# Tuning a nanobody against a RelE family toxin

The target is a type II toxin-antitoxin system RelE family toxin from uncultured Campylobacter sp.

Target sequence: MRWRTEYNEQVLKELARLDKVDAKMILSSIQEFADRFSPEYEKSLMASGKIKKLKSKRNLYRLRFRVFRVIYCKENEQLKILVIRIGHRKDVYENL

Starting nanobody, numbered sequentially along the chain: EVQLVESGGGLVQAGGSLRLSCVASGIMDDNRLMAWYRQPPGNERDWVATIISRSTAIADSVKGRFTVSRDNAKNTLYLQMNSLEPEDTATYYCWDAEYDIWGQGTLVTVSS

Structure prediction before any mutation:
């Protein structure tokens, strides 16, 4: 079962400001994750430390890629991409 | 070879509406990010709108007036432009992120 991916408007605005190579790499990485997504796959990535459930009022998850991080939530078998941050930014959680 | 062709531009009076179309020669699906940009006379190309899957973003300068949509069966991206202002005068381009290609553009002129 493949989960659909939706993007928060601010994420699309941020992608529009990046150069095309970086935007394409980020989009491709997120789509690859979504194509493989299952509760079992998510659980395995949590065990390895690539996904962490965040302490917040919402059911938010942080997914680490090599050069960026994504904050997502899950609703009705959809992955909603809420935040993208490039590099190591500790304030990613403060803006949720 | 993948090509993008814009159409629907023209001369319109302020307050009017236009719908731009961008026909892609390749297969269009939900996973392709497509966007509209515009280049006002003598200025740089500015981002207007983005669509991927059901998700959209609209530049603040045109939010509430412009809407982006697409019809994958027709391989066509649309930009609906309402309440047009003279400042919206520009050549409008569509862009396909997968192939990093642009259309040739369609001119929109908004007269006062």
């Amino acid at each position: 079962m493949r989960w659909r991916t939706e993007y928060n408007e601010q994420v699309l605005k941020e992608l529009a400001r990046l150069d095309k190579v970086d935007a394409k790499m980020i989009l491709s990485s997120i789509q690859e994750f979504a194509d493989r997504f299952s509760p079992e796959y998510e659980k395995s990535l949590m065990a390895s430390g690539k996904i962490k459930k965040l302490k917040s009022k919402r059911n938010l998850y942080r997914l680490r890629f090599r050069v960026f991080r994504v904050i997502y939530c899950k609703e009705n078998e959809q992955l909603k991409i809420l935040v993208i941050r490039i590099g190591h930014r500790k304030d990613v959680y403060e803006n949720l | 070879e993948v090509q993008l062709v814009e159409s629907g531009g023209g001369l319109v009076q302020a307050g009017g509406s236009l719908r731009l179309s961008c026909v892609a020669s390749g297969i269009m699906d939900d996973n392709r990010l497509m966007a509209w940009y515009r280049q006002p006379p003598g200025n740089e190309r500015d981002w207007v709108a983005t669509i991927i899957s059901r998700s959209t973003a609209i530049a603040d300068s045109v939010k509430g007036r412009f809407t982006v949509s697409r019809d994958n069966a027709k391989n066509t991206l649309y930009l609906q432009m309402n309440s047009l202002e003279p400042e919206d005068t520009a050549t409008y381009y569509c862009w396909d992120a997968e192939y990093d290609i642009w259309g040739q553009g369609t001119l929109v002129t908004v007269s006062s």

All structures and binding effects here are computed predictions, not experimental measurements.

## 1. What does N31H+W95N+D100Y do?

The binder's N31 hydrogen-bonds through its backbone to target Q31. In CDR3, W95 rests against target K20, which D100 only grazes.

Result: This candidate ranks lower than the parent sequence, the best design so far, which stays in place. H31 keeps the bond and Y100 meets target K20 and V21, but N95 hardly reaches K20. Losing tryptophan's broad surface may outweigh the gains.

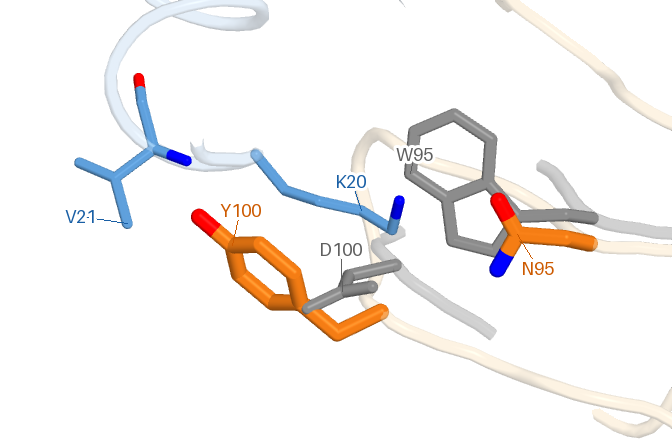
D100Y and W95N near target K20 and V21, with old side chains gray, new ones orange and target residues blue. Throughout, dashed lines are the polar contacts of just the one model drawn; the text follows the consensus of the predictions, so the two can differ.

## 2. How does S53D+A57S+D100S fare?

In CDR2, A57 sits against target E9 and L12. Binder S53 and D100 skim target T5 and K20, respectively.

Result: The calculation strongly disfavors it and finds no reliable binding arrangement. Polar serine may suit the target's leucine less well than alanine does.

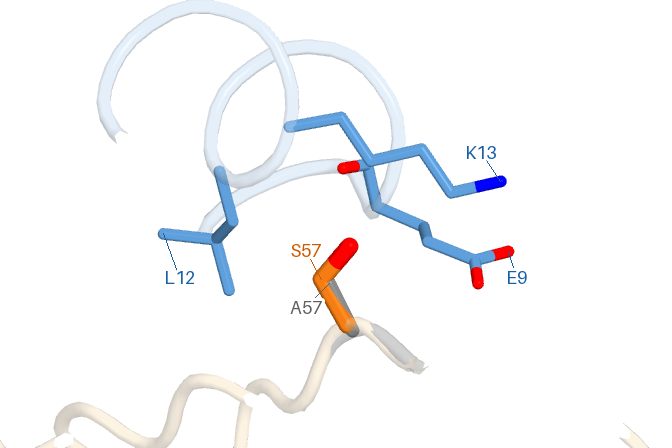
A57S, overlaid on the earlier pose, beside target E9, L12 and K13.

## 3. What about I52L+T56M+W95E?

Binder I52 nestles against target Y7 and L12, T56 brushes target E9 and L12, and W95 covers target K20.

Result: It ranks far lower, with an uncertain placement. Glutamate could in principle pair with K20, but it probably cannot replace a large aromatic surface.

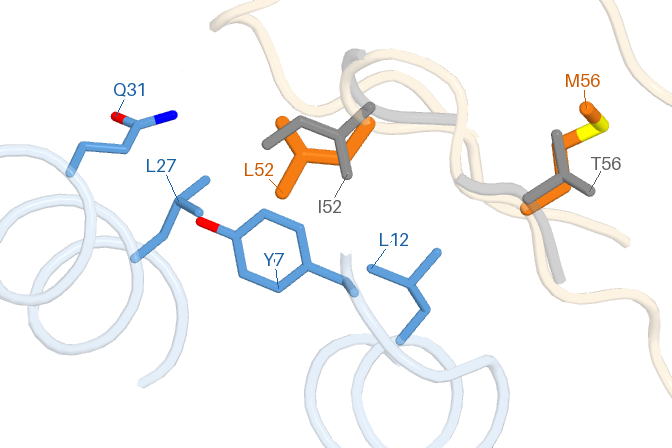
I52L and T56M with target Y7, L12, L27 and Q31.

## 4. What happens with S53P+A97W+D100G?

Binder S53, A97 and D100 lightly touch target T5, K24 and K20, respectively.

Result: A much weaker binder is expected, and no dependable complex emerges. Proline stiffens a backbone and glycine loosens it, so the loops may change shape.

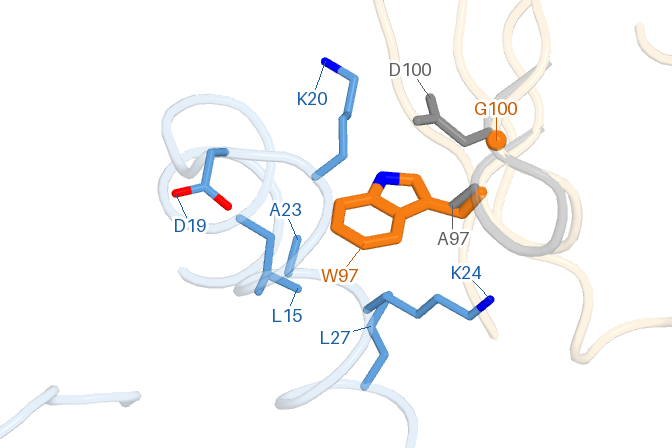
A97W and D100G, overlaid on the earlier pose, near target K20, A23, K24 and L27.

## 5. Where does L33F+T50F+S55G rank?

Binder L33 contacts target L27, and T50 contacts target L12. Binder S55 lies against target Y7 and hydrogen-bonds to its backbone.

Result: Far lower, without a convincing pose. The phenylalanines may crowd the target's leucines, and glycine has no hydroxyl to offer.

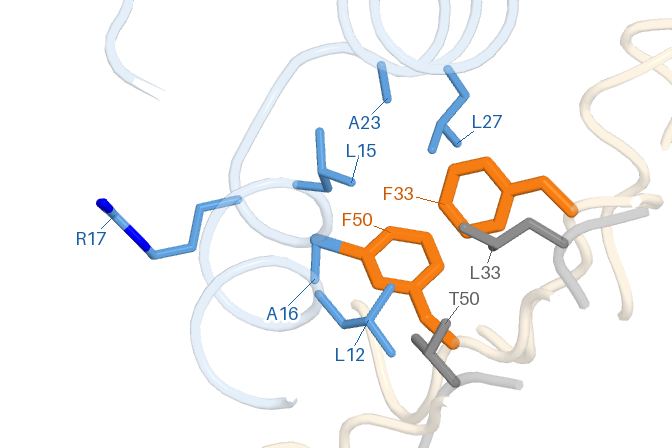
L33F and T50F near target L12, A16 and L27.

## 6. What is the effect of N31Q+S55F+A97W?

Binder N31 bonds to target Q31, S55 bonds to the backbone of target Y7, and A97 grazes target K24.

Result: The candidate underperforms badly in silico, and its position is unresolved. Large rings may not fit where small residues sat.

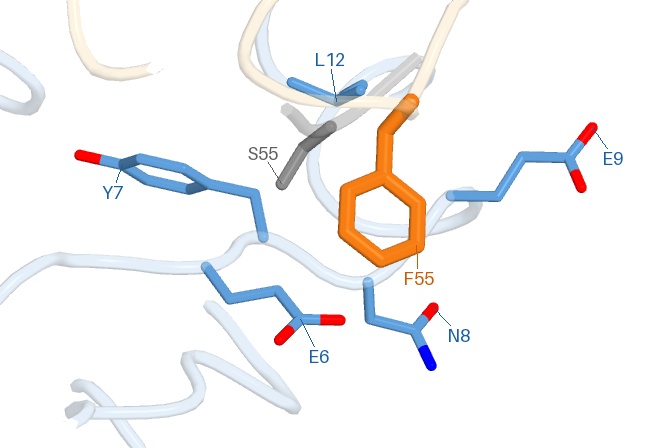
S55F beside target E6, Y7 and L12.

## 7. How does I52E+S55V+E98Q compare?

Binder I52 and S55 both meet target Y7, while the backbone of E98 bonds to target K24.

Result: These mutations are expected to hurt greatly, leaving no trustworthy pose. Plausibly, a charge is costly on a hydrophobic patch, and valine cannot replace serine's hydrogen bond.

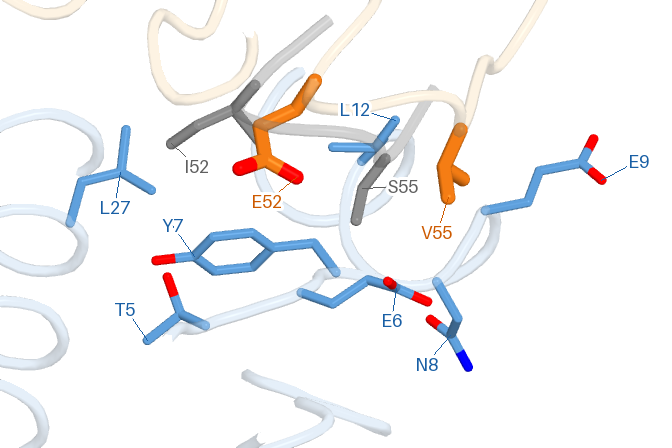
S55V and I52E near target Y7, L12 and L27.

## 8. What comes of S53G+S55N+T56I?

Binder S55 bonds to target Y7, while S53 skims target T5 and T56 skims target E9 and L12.

Result: It ranks far lower and cannot be placed reliably. Asparagine can hydrogen-bond, but perhaps not with serine's geometry.

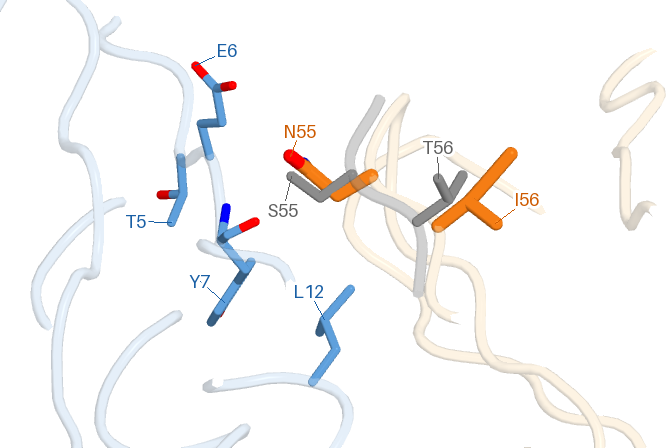
S55N and T56I near target T5, E6, Y7 and L12.

## 9. And S55N+I58Y+A97G?

Besides the bond from binder S55 to target Y7, this affects light contacts from I58 to target E9 and K13 and from A97 to target K24.

Result: The calculation strongly disfavors it, again without a settled pose. S55N is shared with the previous candidate, making it a suspect, though it is never tested alone.

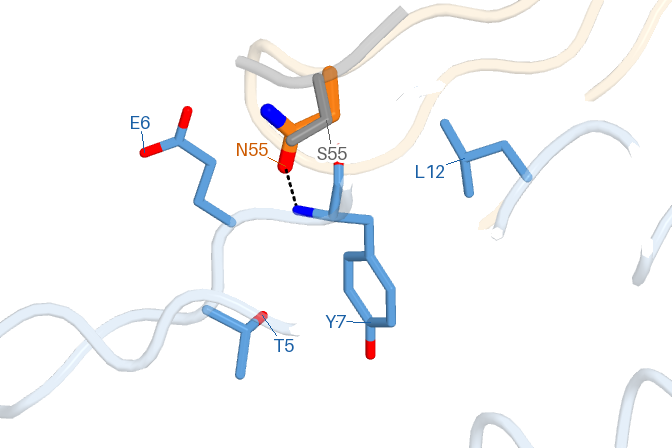
S55N beside target T5, E6, Y7 and L12.

## 10. What does L33V+S53Y+R54G do?

Binder L33 leans on target L27, and S53 brushes target T5. Binder R54 presses against target R4, although both are positive.

Result: Binding is predicted to be much weaker, with no clear arrangement. Any relief from repulsion may be outweighed by valine's shorter reach or tyrosine's bulk.

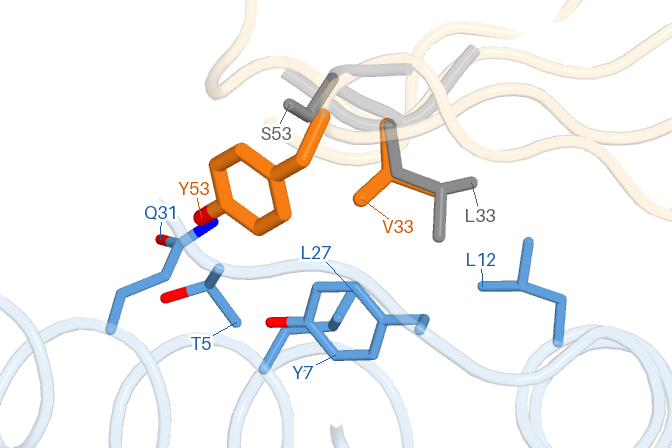
S53Y and L33V, overlaid on the earlier pose, near target T5, Y7 and L27.

## 11. How does T56I+E98K+D100N fare?

Binder T56 skims target E9 and L12, the backbone of E98 bonds to target K24, and D100 grazes target K20.

Result: It outperforms in silico and becomes the parent sequence. The new residues touch the target only lightly, and the backbone bonds from binder positions 31 and 98 disappear. However, binder S53, R54 and S55 all gain hydrogen bonds to target E6. A better-seated CDR2 may be responsible, though the mutated residues' own contacts do not explain it.

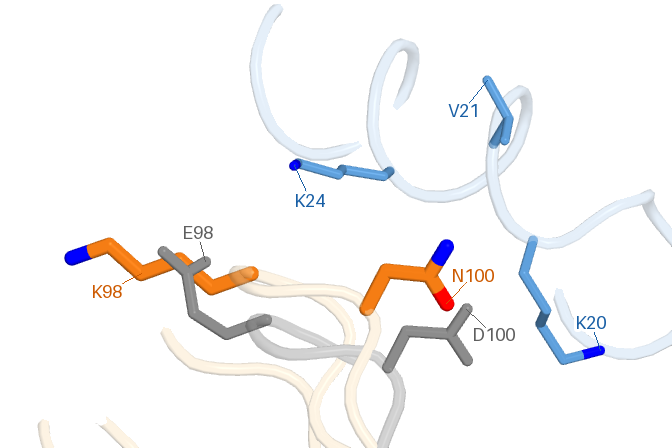
D100N and E98K near target K20, V21 and K24.

## 12. What about I58L+K98R+Y99M?

Binder I58 brushes target E9 and K13, while K98 and Y99 brush target K24.

Result: The ranking is essentially unchanged, so the parent sequence stays. The replacements make the same faint contacts, suggesting some tolerance at these positions.

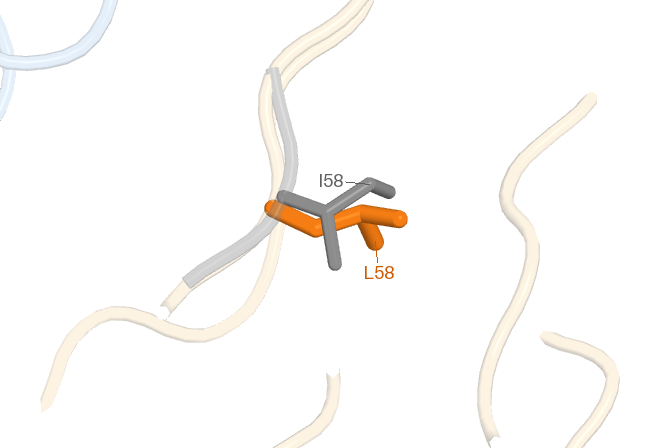
I58L, with no target residue close enough to draw.

## 13. What happens with S55T+A97T+K98R?

Binder S55 now hydrogen-bonds to target E6 and Y7. Binder A97 skims target K24 and L27, and K98 skims K24.

Result: This candidate ranks far lower. T55 keeps bonds to both target residues but loses its backbone bond to E6. T97 settles against target L27, while R98 has no steady partner. Threonine's extra methyl may disturb CDR2, but the contacts hardly explain so large a drop.

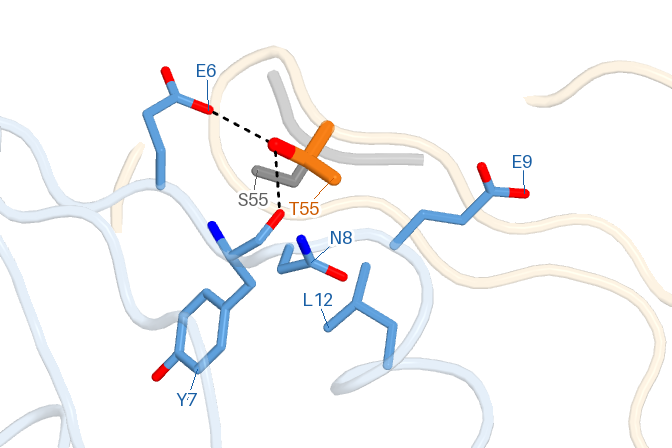
S55T beside target E6, Y7 and L12.

## 14. Where does I52F+S53G+S55H rank?

Binder I52 lies against target Y7 and L12, S53 bonds to target E6, and S55 bonds to E6 and Y7.

Result: Lower than the parent sequence. F52 keeps the hydrophobic contacts, but G53 and H55 make no hydrogen bonds to the target, and binder R54 loses its backbone bond to E6. The dismantled network is the likely cost.

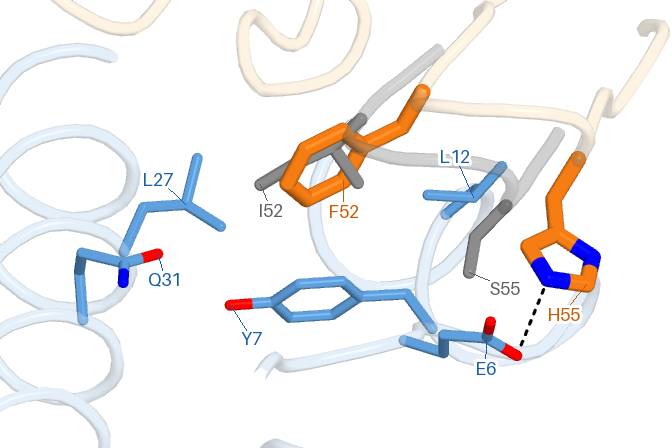
I52F and S55H near target E6, Y7 and L12.

## 15. What is the effect of S55G+Y99H+N100Q?

Binder S55 holds target E6 and Y7. Binder Y99 grazes target K24, and N100 grazes target K20, V21 and K24.

Result: The mutations are expected to hurt considerably, and no credible pose is found. Losing serine's hydroxyl seems the likeliest cause, since the other positions contribute little contact.

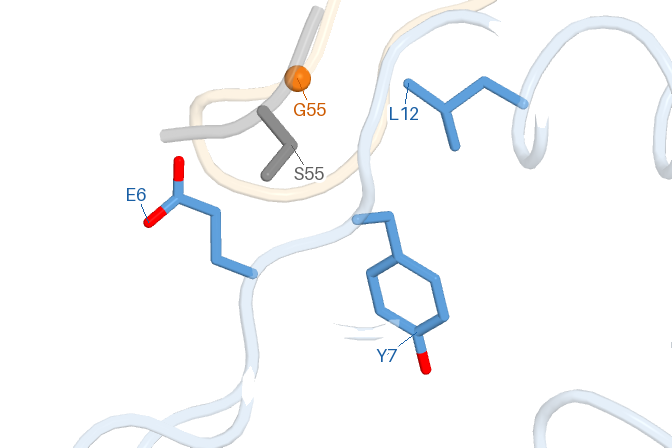
S55G beside target E6, Y7 and L12.

## 16. How does N31Q+I52V+S55Y compare?

Binder N31 rests against target Q31, I52 against target Y7 and L12, and S55 bonds to target E6 and Y7.

Result: It underperforms in silico. Binder Q31 bonds to target T5, and V52 keeps isoleucine's partners. Y55 still bonds to E6, but the Y7 bond goes, as do hydrogen bonds from binder S53 and R54 to E6. The bulky ring probably displaces the loop.

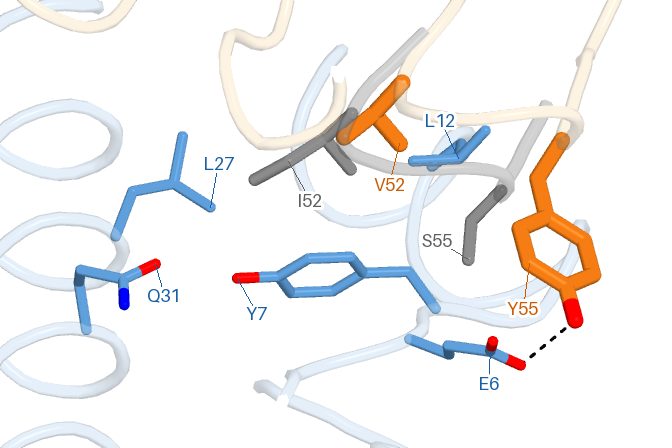
S55Y and I52V near target E6, Y7 and L12.

## 17. What comes of I52R+R54S+W95I?

Binder I52 contacts target Y7 and L12, and W95 covers target K20. Binder R54 forms a salt bridge with target E6 but sits near the positive target R4.

Result: The calculation strongly disfavors it and cannot place it dependably. A charge on the hydrophobic patch and the missing tryptophan are both plausible causes.

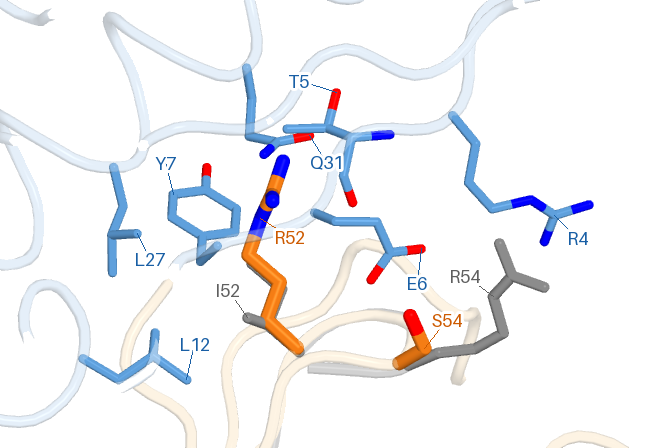
I52R and R54S, overlaid on the earlier pose, near target R4, E6, Y7 and L12.

## 18. What does S53N+R54S+I58Y do?

Binder S53 and R54 both bond to target E6, with R54 close to target R4. Binder I58 skims target E9 and K13.

Result: A stronger binder is expected, and it becomes the parent sequence. N53 lies against target R4 and hydrogen-bonds to target T5, including its backbone. S54 bonds to both R4 and E6, while Y58 stays peripheral. Binder I52 loses its contact with target L12, and N100 closes on target K20. Trading a salt bridge and nearby repulsion for neutral hydrogen bonds seems to pay off, though no mutation is isolated.

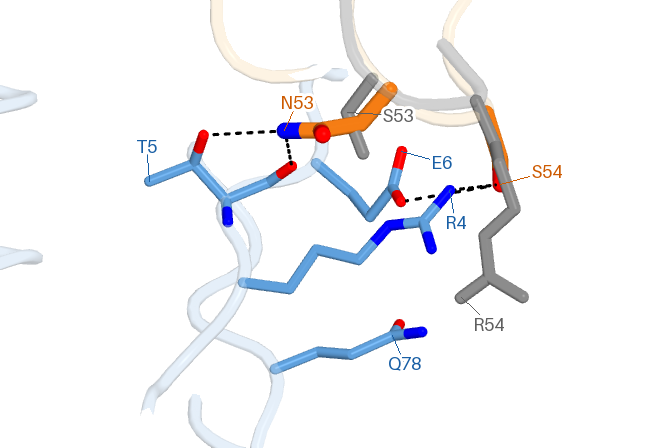
S53N and R54S with target R4, T5 and E6.

## 19. How does L33I+I56R+Y58F fare?

Binder L33 contacts target L27, I56 brushes target L12, and Y58 brushes target E9 and K13.

Result: It ranks lower, so the parent sequence stays. I33 adds contact with target Y7, and R56 and F58 remain marginal. Binder N53 loses a hydrogen bond to target T5, which may account for the decline.

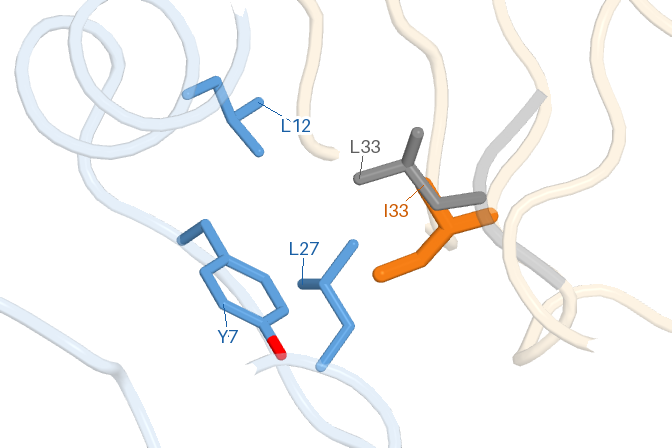
L33I near target Y7, L12 and L27.

## The final design and what the target wants

Candidate 18 is the best overall, carrying S53N+R54S+T56I+I58Y+E98K+D100N. It ranks far higher than the start, with a confidently predicted interface.

Final sequence: EVQLVESGGGLVQAGGSLRLSCVASGIMDDNRLMAWYRQPPGNERDWVATIINSSIAYADSVKGRFTVSRDNAKNTLYLQMNSLEPEDTATYYCWDAKYNIWGQGTLVTVSS

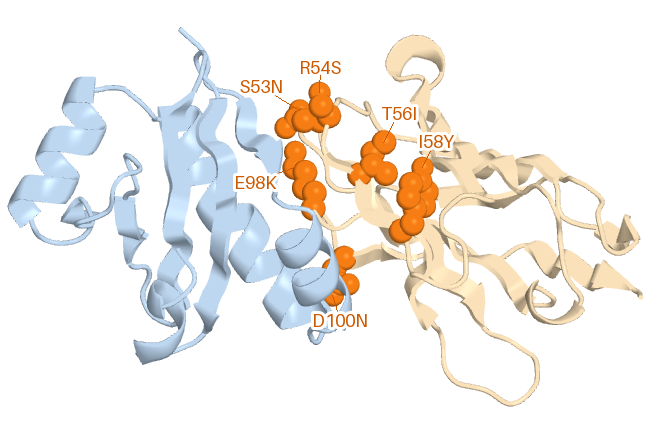
The final complex, with the target pale blue, the binder pale orange and changed side chains as orange spheres.

The predictions favor compact, neutral hydrogen-bonding residues in CDR2, facing the target strand from R4 to Y7: binder N53, S54 and S55. Every candidate that replaces S55 ranks lower, although each carries other mutations too.

Beside this network, the favored design keeps binder I52 against target Y7, T50 and A57 against target L12, and L33 against target L27, all modestly sized and uncharged. Aromatic binder residues Y37, W95 and W102 gather around target K20, helped by N100, while W47 covers target K13 and A16. The binder's acidic D60 pairs with target K13, and its basic K63 with target E9.

Binder positions 58, 98 and 99 appear more forgiving. The predictions argue against replacing S55 or W95, putting a charge at binder position 52, and probably keeping a positive side chain beside target R4.